User: The surface this nanobody covers is a mostly helical patch, edged by loops, on an HTH luxR-type domain-containing protein from Epilithonimonas.

Target: MIFVLKKIRYTEFKINEVMQDVVLSQDVLSVDSYEEIISLARDNSSEFLFRFKEYYPSFIDKLLEIEPKLKTSELTFCAYLKLNFSTKDIATYTFVTPKAVQNRKNRIRKKLSIDSNIDIYVWFNNIK

Starting nanobody: EVQLVESGGGLVQAGGSLRLSCVASGIDISKDFIAWYRQPPGNERDWVATIYKERTSYADSVKGRFTVSRDNAKNTLYLQMNSLEPEDTATYYCWDLFYDIWGQGTLVTVSS

Structure prediction before any mutation:
């Protein structure tokens, strides 16, 4: 229980820190908007991807230039990676195993021609 | 509730033209990613054309013959199909990427 509570508080602190950096960099979410997006993602909401696109339009535009045939589930998964969700977080939010999430990372890497030497989170965060 | 409804399908002779419509409700098509797909009889759905913001894209098999456009005031997407060939026979669907919603489809039959 103590480790779970510390993990929850650490995660909450980390999220707040990221939101402040985004505002300062003018990459652009108010705290309320970022909290909305995170909530939609955690709830596996059908509104998540549309709202994500409203907040990260350049990211969406660049991905669709690279691969115009991305399916909804693939684009949603890319959005999770842009938000820096861990393999464990994605597995929790989407009710699958961490192994299934790792397999999806591998398939997305292949579909987007991401070099195996590049960290997948770094690659997605370099898309503006 | 997001809904897409296609219309304008029918029987046309080879070399003819048709214009399909996709009327959207519950979304603003000017802010969305909508694509046309088609499903030939006995086959899988194939991508045909996409419109997103100012960008349009087309499958090689329809380039130069098909044009996608939209009327934002009517919240309607169009597919203008010219120089139709029997291979264009299919049920045509519109699809929204962000909501993963399909219309019910409209049948196009191109006779030789």
């Amino acid at each position: 229980m103590i480790f779970v509570l510390k993990k929850i508080r650490y995660t909450e602190f980390k999220i707040n820190e990221v939101m402040q950096d985004v505002v300062l960099s003018q990459d652009v979410l108010s705290v309320d908007s970022y909290e909305e997006i995170i909530s939609l993602a955690r709830d596996n909401s059908s509104e998540f991807l549309f709202r994500f696109k409203e907040y990260y339009p350049s990211f969406i535009d660049k991905l669709l230039e690279i691969e115009p045939k991305l399916k909804t589930s693939e684009l949603t998964f890319c959005a999770y990676l842009k938000l820096n969700f861990s393999t464990k977080d994605i597995a929790t939010y989407t009710f699958v195993t961490p192994k299934a999430v790792q397999n999806r990372k591998n398939r997305i890497r292949k579909k987007l021609s991401i070099d195996s030497n590049i960290d997948i989170y770094v690659w997605f965060n370099n898309i503006k | 509730e997001v809904q897409l409804v296609e219309s304008g399908g029918g029987l046309v002779q080879a070399g003819g033209s048709l214009r399909l419509s996709c009327v959207a409700s519950g979304i603003d098509i000017s802010k969305d990613f909508i694509a046309w797909y088609r499903q030939p009889p006995g086959n899988e759905r194939d991508w045909v054309a996409t419109i997103y913001k100012e960008r349009t894209s087309y499958a090689d098999s329809v380039k130069g013959r098909f044009t996608v456009s939209r009327d934002n005031a009517k919240n309607t997407l169009y597919l203008q199909m010219n120089s139709l060939e029997p291979e264009d026979t299919a049920t045509y669907y519109c699809w929204d990427l962000f909501y993963d919603i399909w219309g019910q489809g409209t049948l196009v039959t191109v006779s030789s």

How do they meet?

Reply: Binder L97, F98 and Y99 in CDR3 cover hydrophobic target residues including F50, L64 and L75, while CDR2 meets the target's acidic D61 and E65. Numbering is sequential along each chain, not an antibody scheme. The structures and binding outcomes here are all predictions, with no measurements behind them.

User: The first round makes I27V in CDR1 and Y52W in CDR2. I27 has no stable contact; Y52 touches target D61 and L64, hydrogen-bonding to D61. What happens?

Reply: Predicted affinity rises, and both changes carry forward. V27 meets target F50, while W52 keeps the hydrogen bond and lies against target K53, I60 and L64. Added packing at either position could be responsible.

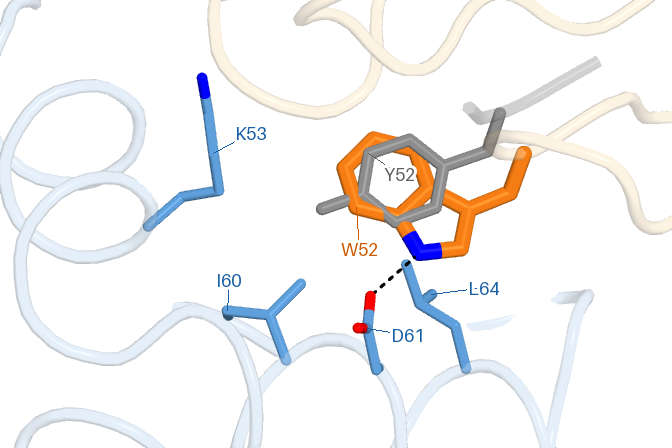
Y52W beside target K53, I60, D61 and L64, with the old side chain gray, the new one orange and target residues blue. These views use one predicted model apiece and draw its polar contacts as dashes; the text goes by what most predictions agree on, which may be fewer bonds.

User: What about K31R with D100N? Binder K31 has a backbone hydrogen bond with target K53, and D100 rests on target T72.

Reply: Against the best design so far, predicted binding is greatly reduced. No reliable pose emerges, so contacts cannot say which change matters.

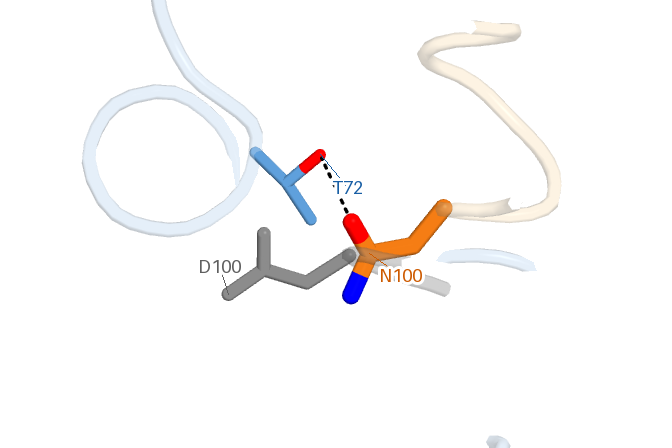
D100N beside target T72.

User: And F33Y with L97H? Both old residues touch target L64; L97 also contacts K71, T72 and L75, with a backbone hydrogen bond to T72.

Reply: Predicted affinity falls sharply, and the binder's placement is uncertain. Polar histidine may suit the target's leucines poorly, though F33Y could contribute.

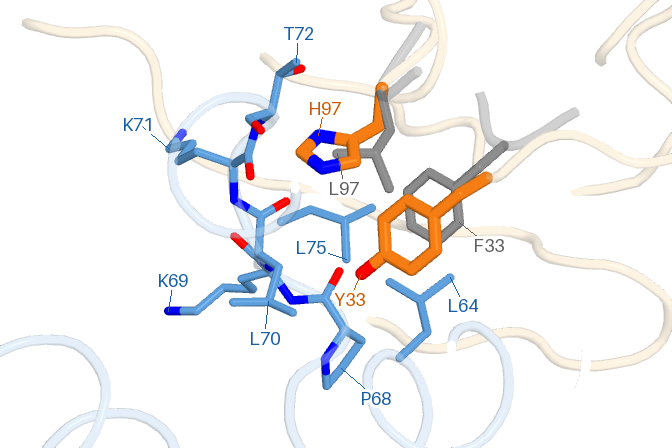
L97H and F33Y overlaid on the earlier pose, with target L64, P68, K69, L70, K71, T72 and L75.

User: Next come D32L and W52Y. D32 in CDR1 touches target F50; W52 contacts target K53, I60, D61 and L64.

Reply: Predicted binding is improved, making this the best design so far. L32 sits against F50, plausibly a better partner for that ring than a charged aspartate, and Y52 retains L64 and the D61 hydrogen bond. Binder K31 gains contact with F50 and a salt bridge to target E54, while binder W47 and K53 stop packing against target K69 and D61, respectively. Neither change can be credited alone.

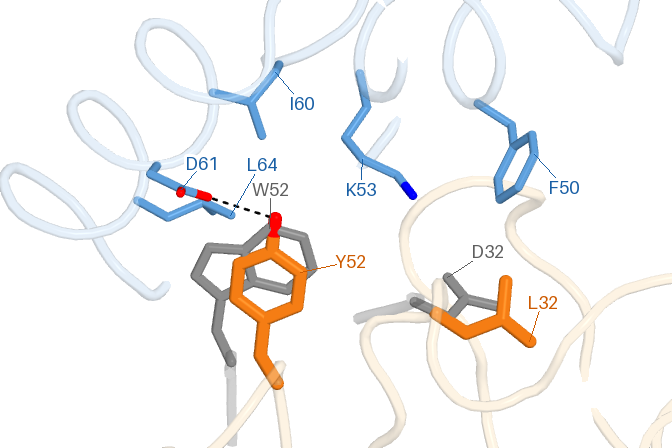
W52Y and D32L with target F50, K53, I60, D61 and L64.

User: What does Y99H do? The tyrosine lies against target E47 and F50 and hydrogen-bonds to E47.

Reply: It brings a large fall in predicted affinity. H99 keeps the hydrogen bond and F50 contact but loses packing against E47, and binder F98 loses target L75. The smaller ring probably seats CDR3 less well.

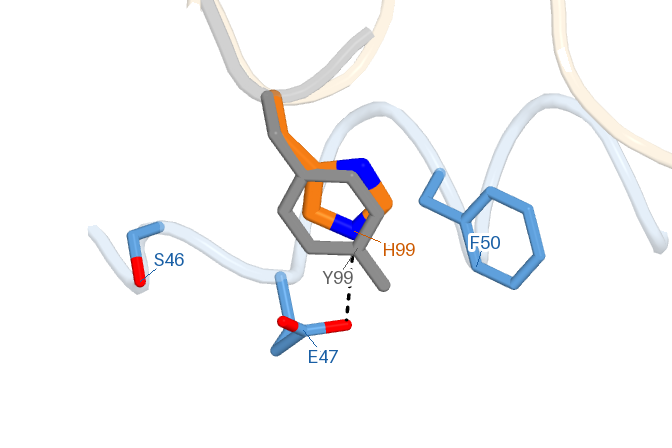
Y99H with target S46, E47 and F50.

User: Suppose F33Y accompanies Y99N, where the old rings touch target L64 and the E47/F50 pair, respectively?

Reply: Predicted binding is much reduced, with no dependable pose. Losing the ring against F50 may matter, but this round does not separate the changes.

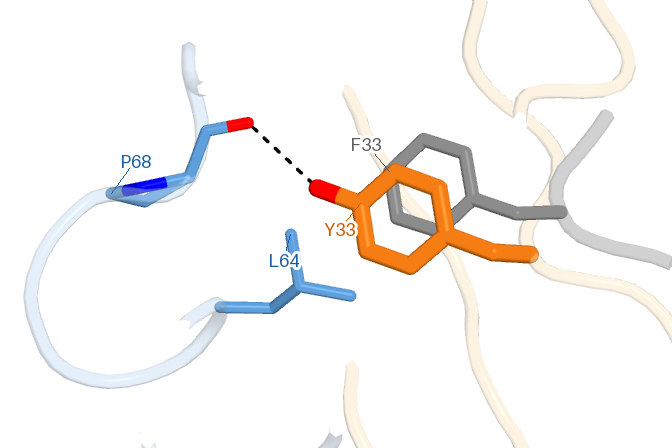
F33Y near target L64 and P68.

User: How about Y52L, replacing the tyrosine that hydrogen-bonds to target D61 and touches L64?

Reply: Predicted affinity falls steeply. Leucine only grazes L64 and has no side-chain donor for D61, suggesting that both reach and hydrogen bonding count here.

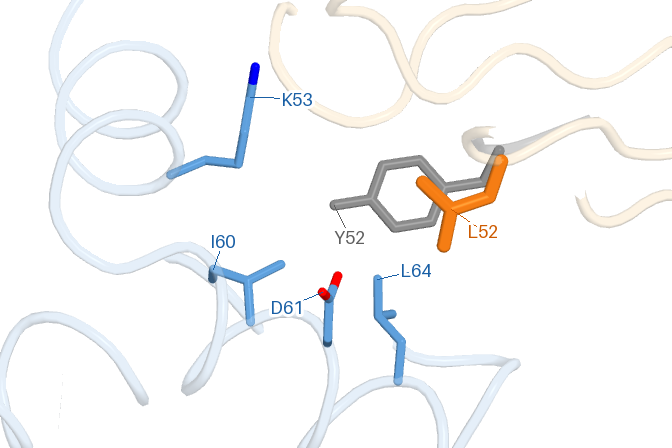
Y52L with target K53, I60, D61 and L64.

User: And Y52K with F98M? Y52 meets target D61 and L64; F98 nestles among target L49, F50, K53, I60 and L75.

Reply: Predicted binding is strongly reduced, and the pose is unresolved. Exchanging two rings for flexible chains may cost packing, even though lysine could in principle pair with D61.

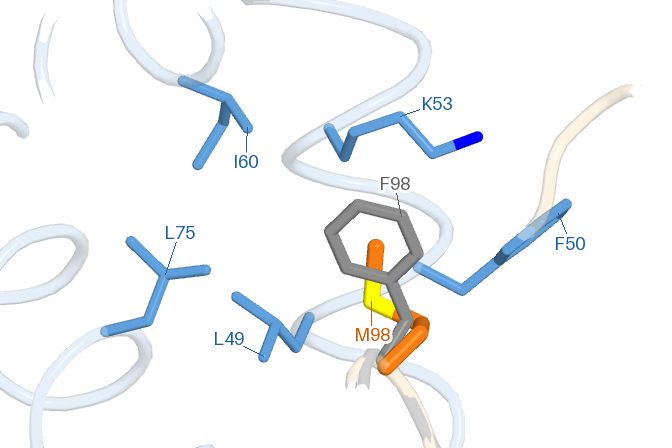
F98M overlaid on the earlier pose, with target L49, F50, K53, I60 and L75.

User: This round pairs Y52W with L97D. Y52 contacts target D61 and L64, and L97 contacts L64, K71, T72 and L75.

Reply: Predicted affinity falls a long way, leaving no trustworthy pose. Tryptophan is accommodated in an earlier design, so a charge among the target's leucines is the likelier cause, though it is not isolated.

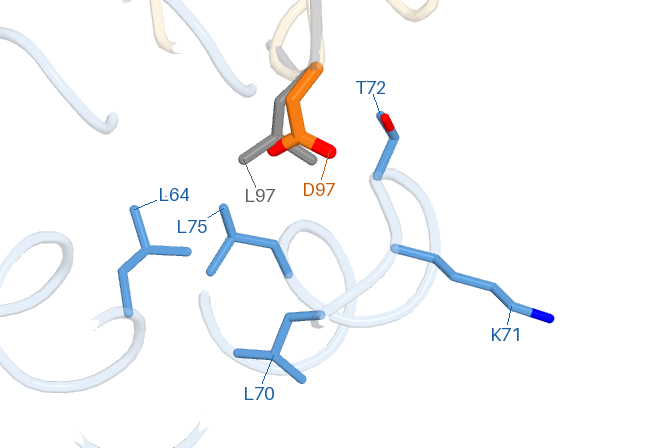
L97D overlaid on the earlier pose, with target L64, L70, K71, T72 and L75.

User: What about L97M alone, at that same site?

Reply: Predicted binding is greatly reduced. Methionine keeps target L64, L75 and the backbone hydrogen bond to T72, but loses packing against K71 and T72. Leucine's branched shape seems to matter beyond its hydrophobicity.

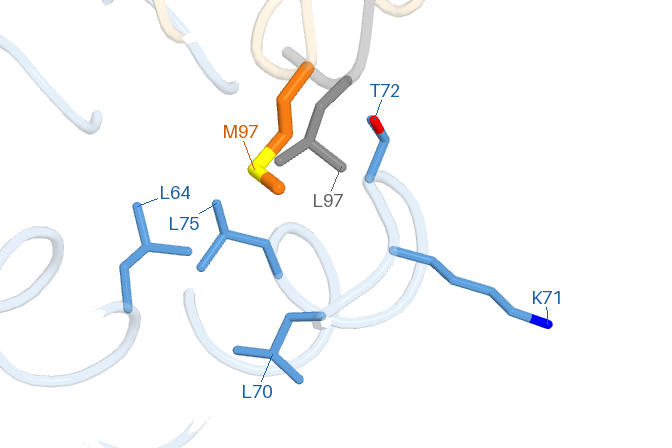
L97M with target L64, L70, K71, T72 and L75.

User: And F33H in CDR1, where phenylalanine touches target L64?

Reply: Predicted affinity rises, and H33 joins the best design so far. It only brushes L64, so the contacts do not explain the gain.

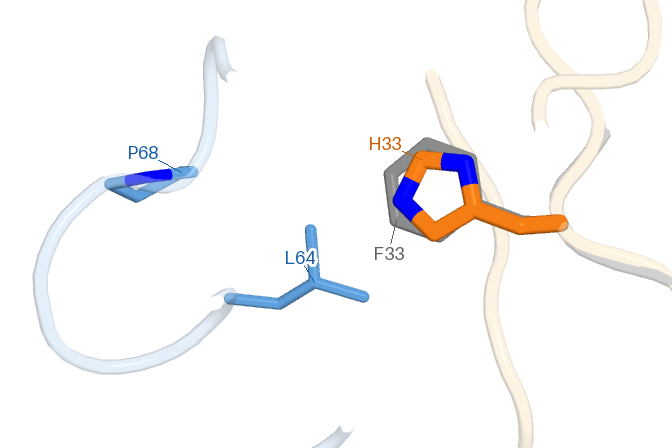
F33H near target L64 and P68.

User: What does Y99N do by itself, replacing the ring against target E47 and F50?

Reply: Predicted binding is sharply reduced, without a reliable pose. Asparagine is probably too short to cover F50 while reaching E47.

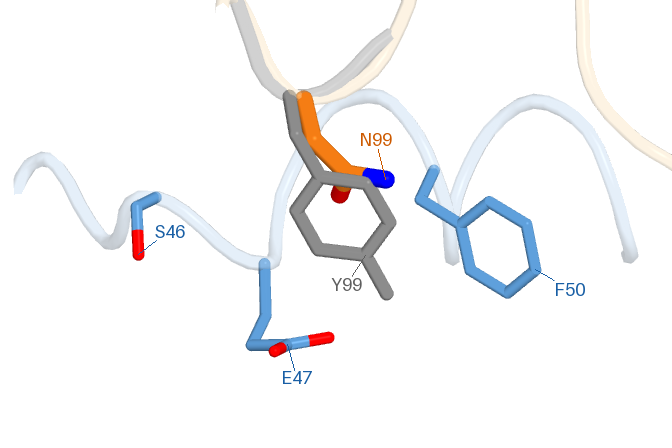
Y99N overlaid on the earlier pose, with target S46, E47 and F50.

User: How does D100T fare? This CDR3 aspartate rests against target T72.

Reply: A large fall in predicted affinity follows, and the placement becomes uncertain. That modest contact hardly explains it. Since the D100N variant also fares poorly, aspartate may support the loop's shape or supply a useful charge.

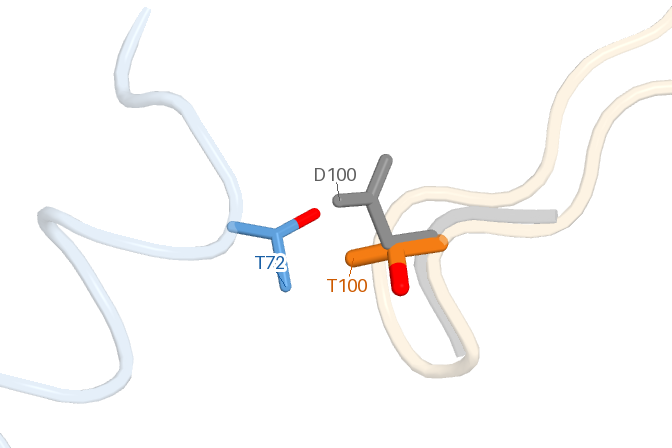
D100T overlaid on the earlier pose, with target T72.

User: And Y99S, at the tyrosine that covers target F50 and hydrogen-bonds to E47?

Reply: Predicted affinity falls heavily, and no convincing pose appears. Serine keeps a hydroxyl, but presumably cannot replace the ring's reach and surface.

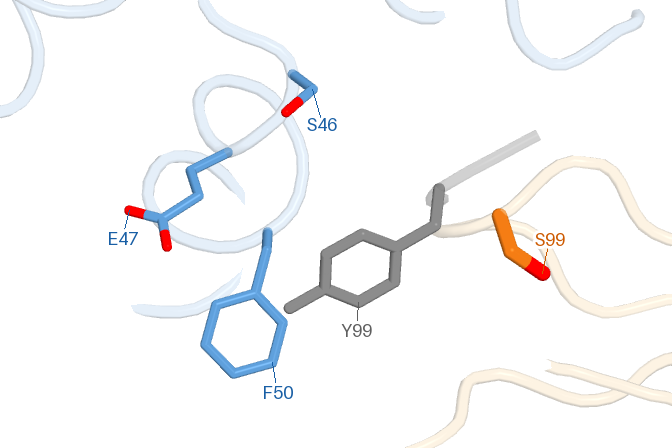
Y99S with target S46, E47 and F50.

User: What about F98K? F98 now contacts target L49, F50, K53 and I60.

Reply: Predicted binding is severely reduced, with the pose in doubt. Lysine would bring positive charge into a largely hydrophobic site beside target K53, a likely mismatch.

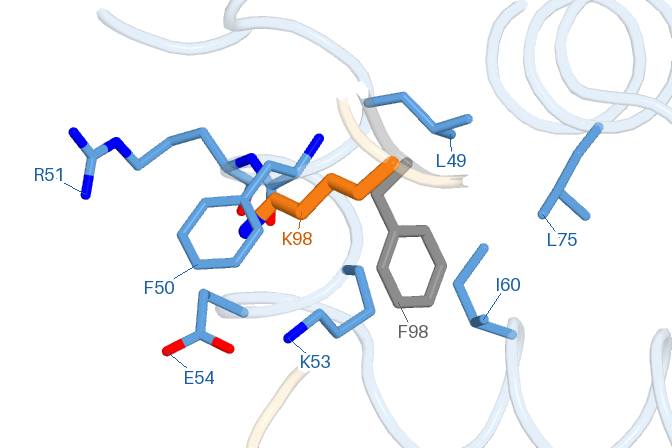
F98K overlaid on the earlier pose, with target L49, F50, R51, K53, E54, I60 and L75.

User: And Y52F, where tyrosine touches target L64 and hydrogen-bonds to D61?

Reply: Predicted affinity falls, though not drastically. F52 keeps L64 but loses the hydrogen bond. Given the larger loss with leucine, ring and hydroxyl both appear to contribute.

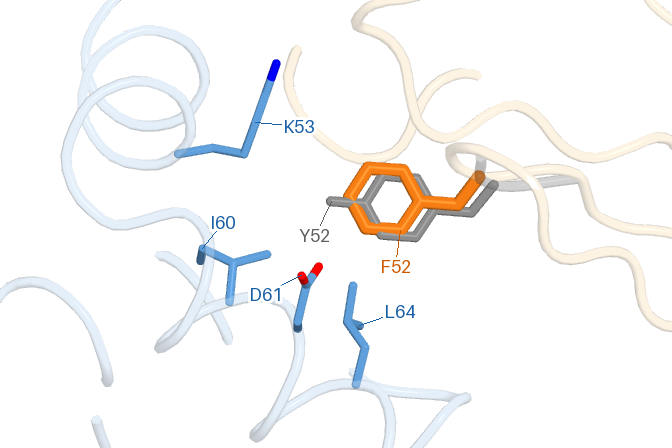
Y52F with target K53, I60, D61 and L64.

User: Which design is best overall?

Reply: The one carrying I27V, D32L and F33H, with position 52 back to tyrosine. Its predicted binding is greatly improved over the start.

Final nanobody: EVQLVESGGGLVQAGGSLRLSCVASGVDISKLHIAWYRQPPGNERDWVATIYKERTSYADSVKGRFTVSRDNAKNTLYLQMNSLEPEDTATYYCWDLFYDIWGQGTLVTVSS

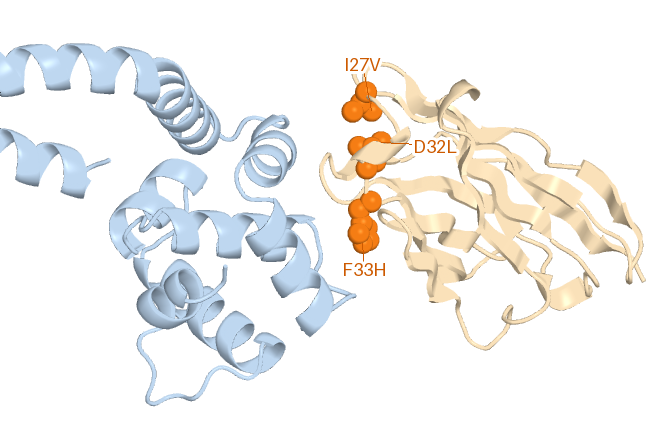
The final complex, with the target pale blue, the binder pale orange and side chains that differ from the start as orange spheres.

User: What does this target want from a binder?

Reply: The predictions favor a closely fitted CDR3: leucine at 97 against target L64, K71, T72 and L75; phenylalanine at 98 among L49, F50, K53 and I60; tyrosine at 99 spanning E47 and F50; and aspartate at 100 beside T72.

In CDR2, they favor a ring at 52 that can hydrogen-bond to target D61. Binder K53 and R55 form salt bridges with D61 and E65, though neither is varied. In CDR1, hydrophobic V27 and L32 meet target F50, each arriving alongside another change, while K31 reaches target E54 and histidine is preferred to phenylalanine at 33.

They disfavor charge at 98 and probably at 97, smaller side chains at 99, losing the hydrogen bond at 52, and replacing D100. Even methionine for leucine at 97 carries a large predicted cost.